Q: A proline sits between a leucine and a valine in a surface loop of phosphoglycolate phosphatase from Xanthomonadaceae, the target of an 83-residue minibinder.

The target sequence is: MPSPLRAALFDLDGTLIDSATGIASALNHTLQALGHAPEPETLIRTWIGDGARQLLRQGLQHAGGDLPDGEAFESAYALLMRHYADSLPLQARAYPGAEDALQGLHARGVRVALCTNKPQRFIAPLFEALGWNDLFDAVVGGDTLPVHKPDPEPLWHIARGFGIDPAQSVMVGDSRTDAEAARAAGMPLVLVDYGYRRGYDLQTAGALQVTADLRSLLDLAVE

The starting binder is: MLEIELDVDEENGYSEVRFRDGDRELLTIYLRNGKGIGVSVNGEEPEEMTASELYEEKPELYELVLELWAAFRERFRDYFDDL

The predicted pose of the binder on its target:
Amino acid sequence: MPSPLRAALFDLDGTLIDSATGIASALNHTLQALGHAPEPETLIRTWIGDGARQLLRQGLQHAGGDLPDGEAFESAYALLMRHYADSLPLQARAYPGAEDALQGLHARGVRVALCTNKPQRFIAPLFEALGWNDLFDAVVGGDTLPVHKPDPEPLWHIARGFGIDPAQSVMVGDSRTDAEAARAAGMPLVLVDYGYRRGYDLQTAGALQVTADLRSLLDLAVE
Amino acid sequence: MLEIELDVDEENGYSEVRFRDGDRELLTIYLRNGKGIGVSVNGEEPEEMTASELYEEKPELYELVLELWAAFRERFRDYFDDL
């Protein structure tokens, strides 16, 4: 790690919160309303991280069908968004050590940001449920900008907003999407080993570290 | 009358938002998988740029795109939520 860590950017689902049960409930209610059998949560976990539209696309394709055309797809997406909103209480489950890591980074003068592909409108209600309203210096959701991860712009947008070089920041995530965004942004990567891996070999991702506990990030904040 | 038109092709990774006043095209935002952001103003030839290139080369247009995107997202929230 060059020079002291100045900023940490976090993915949400599979990194800070264990949201998979809630997300799977939302997708399966949507699939069932459309006449499809529900999918196993273990499979749905592998689809989390690439945005809610991609989640729906994968669910519909796997459930046994042609993907609906434009208006039909948007109708299915609207239904998913309603079930997604209803599932937020099941999504608001922090991983052990996540809150301590966020607070510890702040106490050490490190800027803390959220960078997630989760739709922006669900972030504030989740933060309210978790008691996290004041833990983030910046928040970028999946539709906050016209592009999302693995595009590097969300990471660059946050770093520019802080006035901090991407090389003095760290992207913290659980998936290939996070690793690809970090690499493209020239930002060091930390991966957690407990998230939604989706067949990605964490050891070959070029991460600064792979950790079982986010509190290890405090060792990077040497002031 | 200001009209906002969305064209989404998920299979080909293409999205386009057009702002028009009658026959006059005011602004088009193009979002393409792997291509970044394309912007056309007043019917001018569109430029495809990554978001980073747009920020560095045309920072005032970049900020306008973000402002319009935020307004667009609010308008289209009702579209996606009403079904």

How do they meet?

A: Binder L31, I37, L66 and W69 gather around that proline, target P146. Binder S52, Y55 and Y62 face the target helix carrying E153, W156 and R160, while the binder's tail reaches target R121. All structures and outcomes here come from prediction, with no measurement of binding.

Q: What does G36L do in the binder's fourth strand?

A: Predicted binding is much stronger, and this candidate becomes the running best. Glycine has no steady contact, whereas leucine rests against target P146 and forms a backbone-to-backbone hydrogen bond with it. Leucine plausibly both steadies the strand and covers the nonpolar ring. The pose shifts, bringing binder K35 against target V147 and binder D81 against target M81.

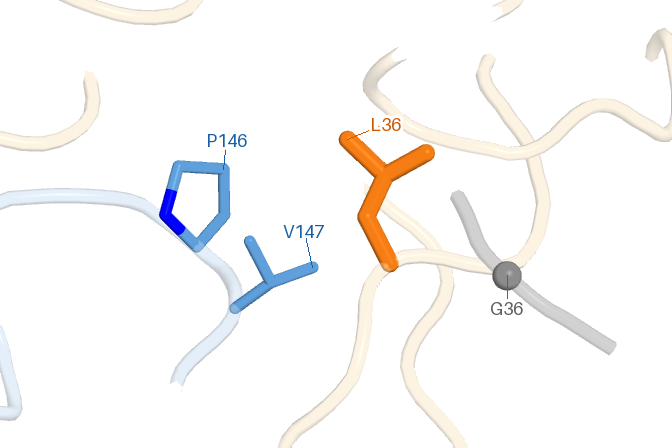
G36L is shown near target P146 and V147, with the old side chain gray and overlaid on the new pose, the new one orange and target residues blue. The close-ups each come from a single predicted structure, whose polar contacts are dashed; the description keeps to bonds found in a majority of the models.

Q: And D81E, in the tail?

A: Predicted affinity is essentially unchanged, so D81 stays. Glutamate keeps the salt bridge to target R121 and contact with target Y77, but loses a backbone hydrogen bond to Y77 and contact with target M81. Either acid seems to serve.

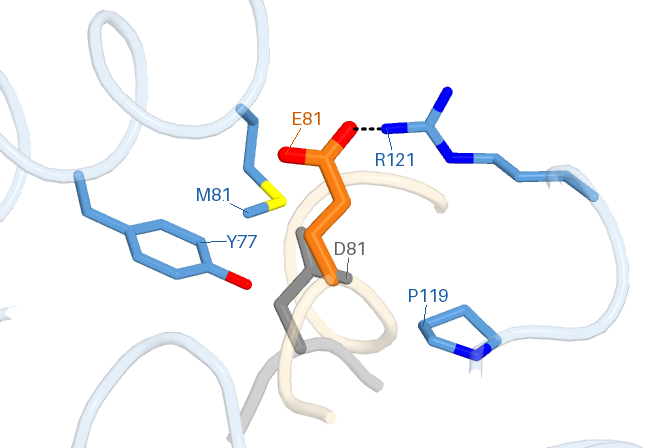
D81E is shown with target Y77, M81, P119 and R121.

Q: What about F80K next door?

A: The calculation strongly disfavors it. Phenylalanine lies against target D143, while lysine only grazes target E74. A flexible, charged chain is probably a poor substitute for the ring's broad packing surface.

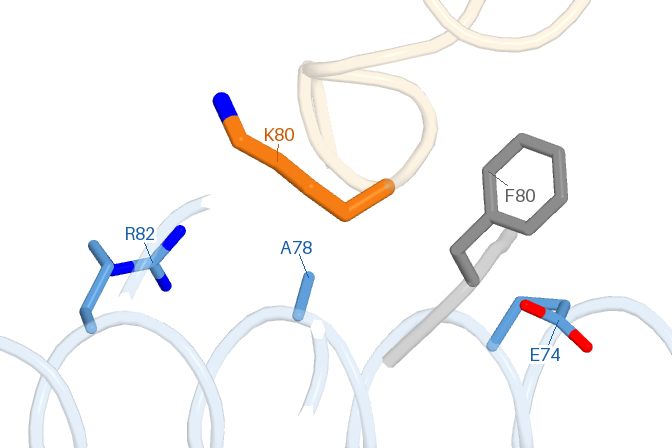
F80K appears near target E74, A78 and R82, with the old binder overlaid on the new pose.

Q: How does L36M compare?

A: It performs about equally in silico, and leucine is retained. Methionine preserves both the packing and the backbone hydrogen bond with target P146, suggesting that another hydrophobic chain of similar reach can do the job.

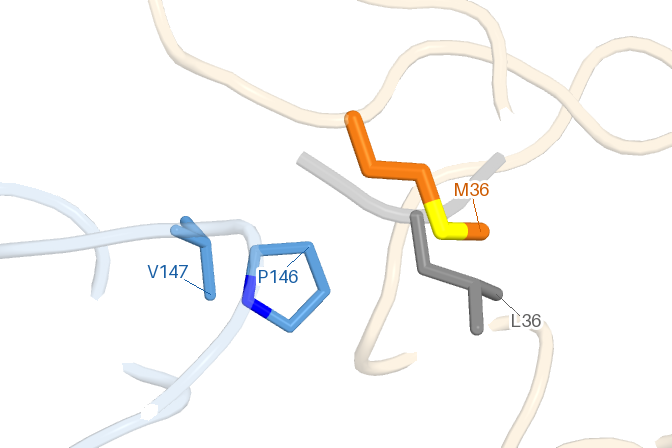
L36M is shown beside target P146 and V147.

Q: What happens with Y55Q, in the first helix?

A: The predicted effect is negative. Glutamine still touches target R160, as tyrosine does, but binder Y62 loses its hydrogen bond to that arginine. The aromatic ring may help hold the arginine's flat end in place.

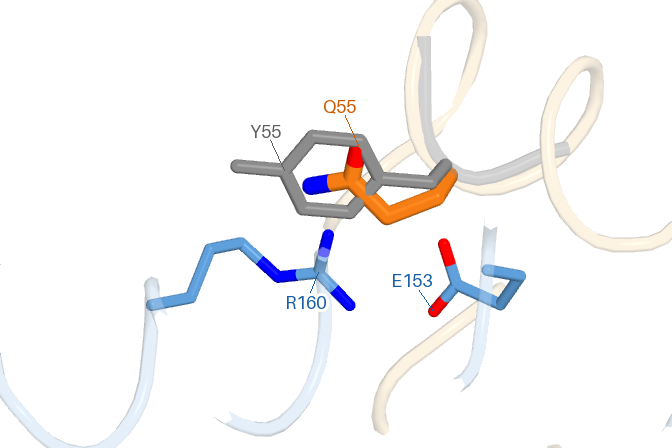
Y55Q appears with target E153 and R160, the old binder overlaid on the new pose.

Q: And Y62I+W69Y, both in the second helix?

A: This candidate underperforms badly in silico. In the running best, Y62 hydrogen-bonds to target E153, H157 and R160, while W69 hydrogen-bonds to the backbone of target D143 and L145 and covers L145 and P146. The variant cannot be placed reliably, so its contacts are unknown and neither change can be blamed alone.

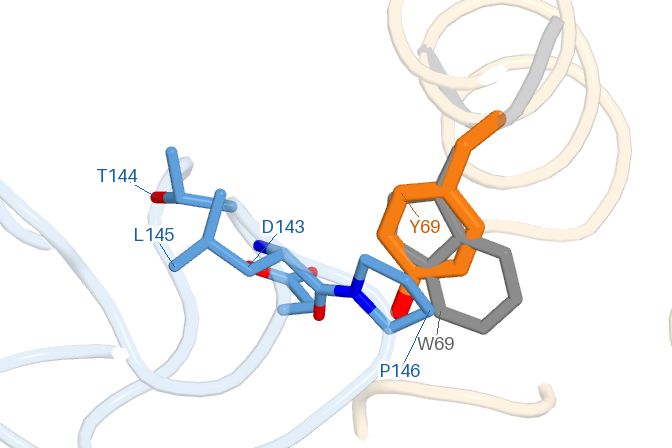
W69Y is overlaid on the earlier pose beside target D143, T144, L145 and P146.

Q: What does Y62N+L83M give?

A: Predicted affinity is far lower, with no dependable binding arrangement. Binder L83 has no steady contact to lose, which points suspicion at shortening Y62 where it meets the target helix. The pair does not separate the two effects, however.

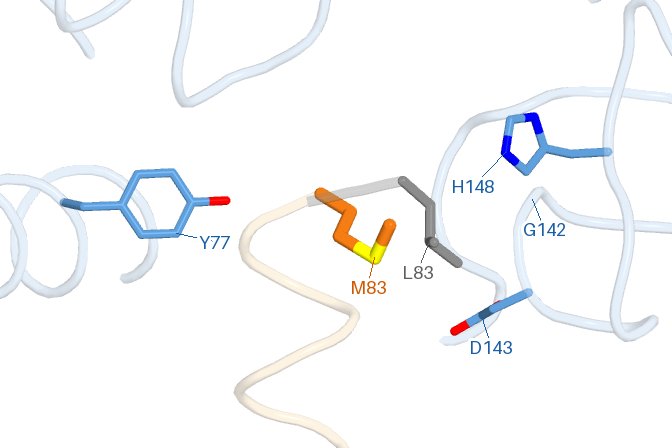
L83M is overlaid on the earlier pose near target Y77, G142, D143 and H148.

Q: How about S52N+Y62Q?

A: Predicted binding is much weaker. Beforehand, binder S52 lies against target W156 and binder Y62 reaches the same helix; afterward, the pose is too uncertain to describe. Replacing Y62 is common to these pairs, but its partner change could contribute in each.

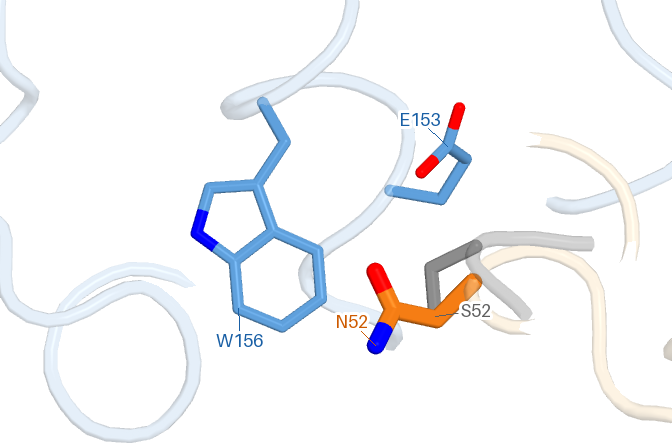
S52N is overlaid on the earlier pose beside target E153 and W156.

Q: What is the effect of Y55N?

A: The predicted effect is strongly negative. Asparagine keeps contact with target R160 and adds a hydrogen bond to target E153. Yet the pose shifts, binder Y62 loses its bond to target R160, and binder R77 stops packing against target R121. As with glutamine, a small amide seems unable to replace the ring, even with an extra hydrogen bond.

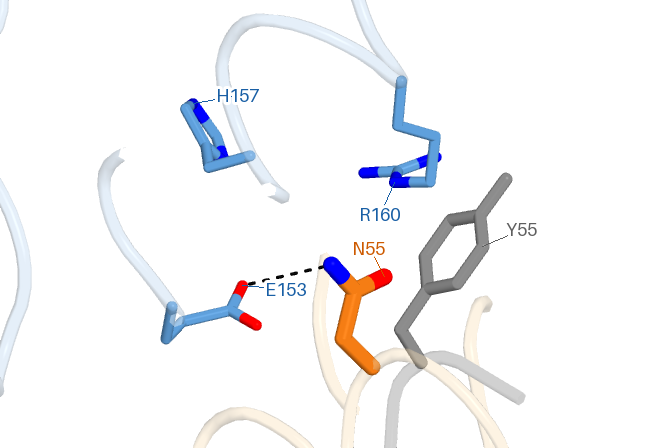
Y55N is shown with target E153, H157 and R160.

Q: And L36V?

A: It is heavily disfavored by the calculation. Valine touches target P146 and V147, but the backbone hydrogen bond to P146 disappears as the pose shifts. Since leucine and methionine both keep that bond, a short chain that branches next to the backbone is probably the wrong shape here.

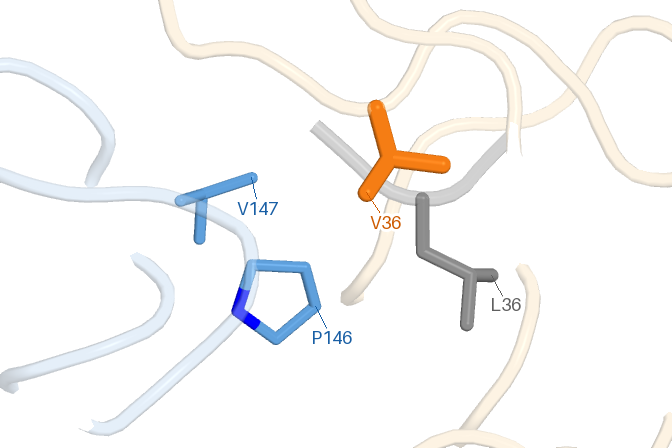
L36V is shown against target P146 and V147.

Q: What follows from S52E?

A: Predicted affinity is lower. Glutamate touches target W156 as serine does, but the binder moves, and its L36 loses both packing and hydrogen bonding with target P146. The larger, charged chain may be accommodated at the expense of contacts elsewhere.

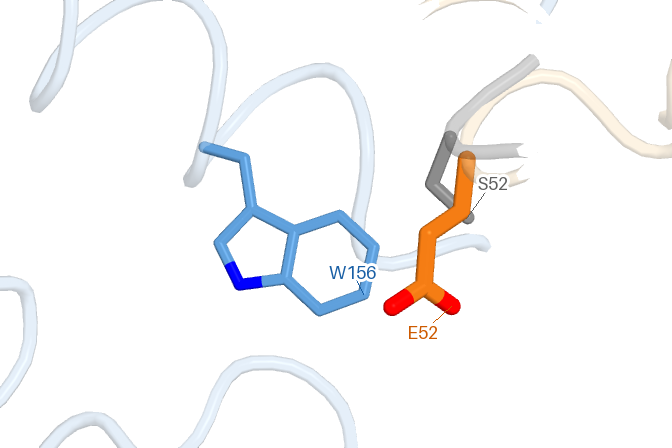
S52E appears beside target W156, with the old binder overlaid on the new pose.

Q: How does K35H fare, in the fourth strand?

A: It outperforms the running best in silico and is carried forward alongside G36L. Lysine contacts only target V147. Histidine keeps that contact, and also lies against target H148 and hydrogen-bonds to it. A compact ring with polar nitrogens appears to suit this partly nonpolar, partly polar stretch of loop.

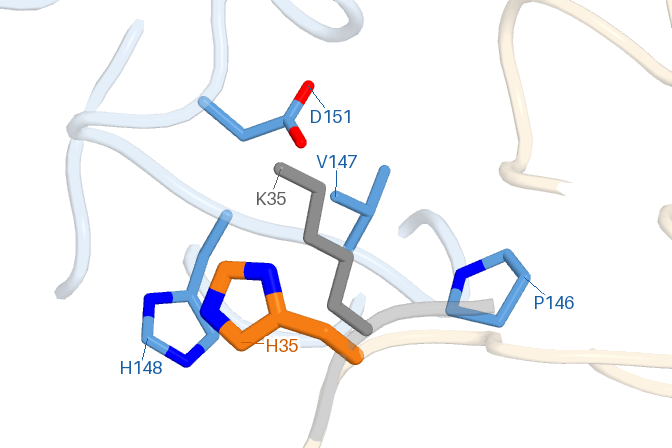
K35H is shown with target P146, V147, H148 and D151.

Q: What about A51K+W69K?

A: Predicted binding is far weaker, and no trustworthy pose emerges. In the running best, A51 touches target V147, and W69 covers target L145 and P146 while bonding to the loop backbone. Putting charges against these nonpolar residues is probably costly, though the share of each change is unknown.

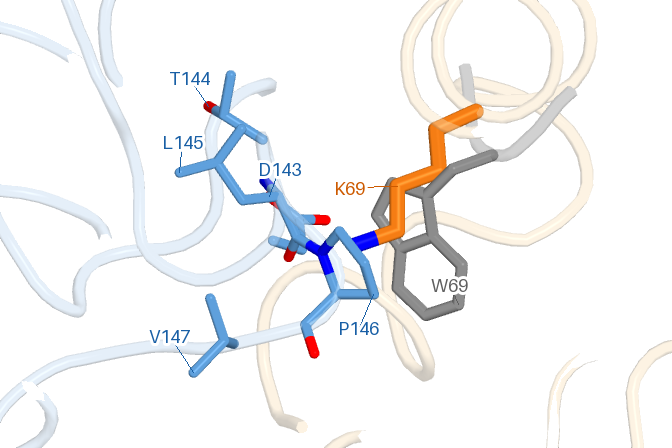
W69K is overlaid on the earlier pose along target D143 through V147.

Q: And R77E+L83F, in the tail?

A: The predicted effect is positive, and both changes join the running best. Where leucine has no steady contact, phenylalanine nestles among target A52, M81, Y84, K118 and P119. Glutamate keeps the backbone hydrogen bond to target R121 and removes a positive charge from beside it. Ring burial and reduced repulsion could both help, but neither is isolated. The pose also shifts: binder G34 bonds to the backbone of target H148, binder H35 turns to target D151, and binder L31 meets target P146.

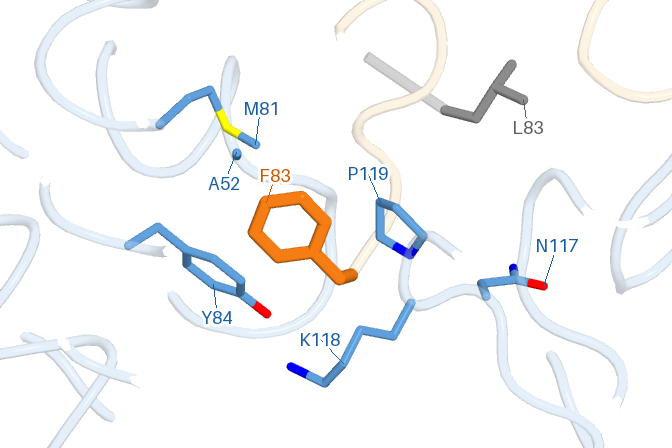
L83F appears among target A52, M81, Y84, K118 and P119, with the old binder overlaid on the new pose.

Q: What does Y62H do by itself?

A: The predicted effect is roughly neutral, so tyrosine stays. Histidine gives up the hydrogen bonds to target E153, H157 and R160 and merely brushes E153, while binder H35 returns to target V147 and H148. The contacts do not readily explain this tolerance, which cautions against blaming the earlier pairs on lost Y62 bonds alone.

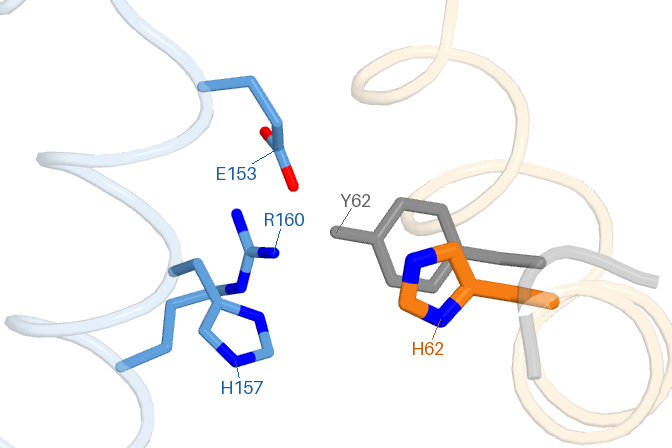
Y62H is shown with target E153, H157 and R160.

Q: How does A51N+V65W turn out?

A: It underperforms by a wide margin in silico, leaving no reliable placement. In the running best, A51 fits against target V147 and E153, and binder V65 just reaches target P146. Both replacements are larger, so crowding at either position is a plausible cause.

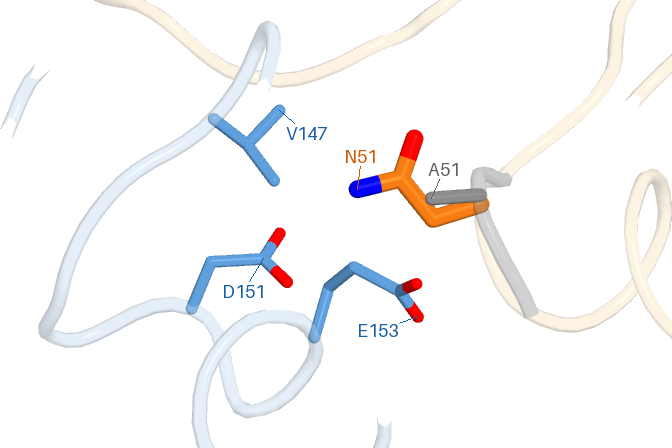
A51N is shown near target V147, D151 and E153.

Q: And Y55R+R73T?

A: Predicted binding is about the same, and neither change is kept. Arginine at binder position 55 retains contact with target R160 and adds a salt bridge to target E153, perhaps offsetting the repulsion between arginines. At binder position 73, threonine trades hydrogen bonds to the backbone of target D143 and T144 for one to target Q120. The two changes may each be tolerated, or their effects may cancel.

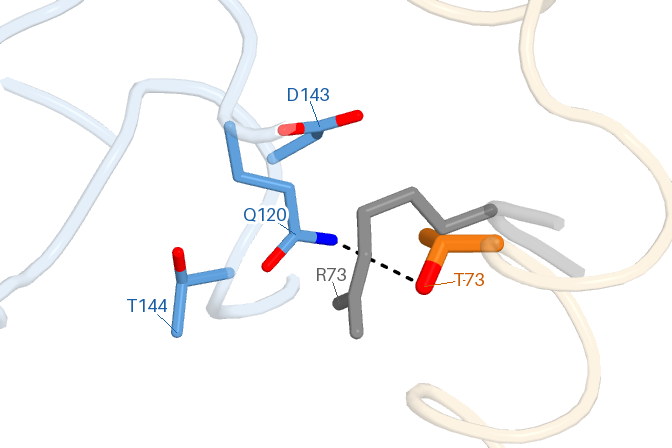
R73T is shown with target Q120, D143 and T144.

Q: Which candidate ranks highest overall?

A: The one carrying K35H+G36L+R77E+L83F, whose predicted binding is much stronger than the start's and whose interface is modelled with confidence.

Its sequence is: MLEIELDVDEENGYSEVRFRDGDRELLTIYLRNGHLIGVSVNGEEPEEMTASELYEEKPELYELVLELWAAFRERFEDYFDDF

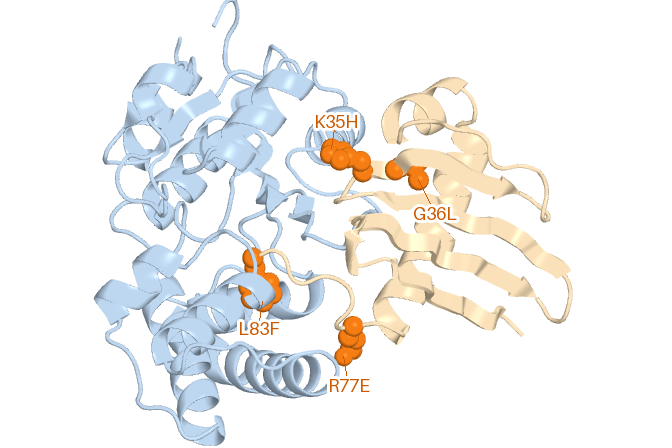
The whole final complex shows the target in pale blue, the binder in pale orange and side chains that differ from the start as orange spheres.

Q: What does this target want from a binder?

A: The predictions favor nonpolar packing combined with backbone hydrogen bonds along the target loop around P146. That means leucine or methionine at binder position 36, histidine at 35, and probably tryptophan at 69, although it is replaced only in pairs. Facing the target helix, they favor serine over glutamate at binder position 52 and tyrosine over amides at 55, while 62 accepts tyrosine or histidine. In the binder's tail, they favor phenylalanine at 80, either acid at 81, and E77 together with F83.

They disfavor glycine or valine at binder position 36, lysine at 80, and paired changes that bring charge or bulk to 51 along with 65 or 69. They also warn against accepting a new local contact when the pose shifts and gives up established ones.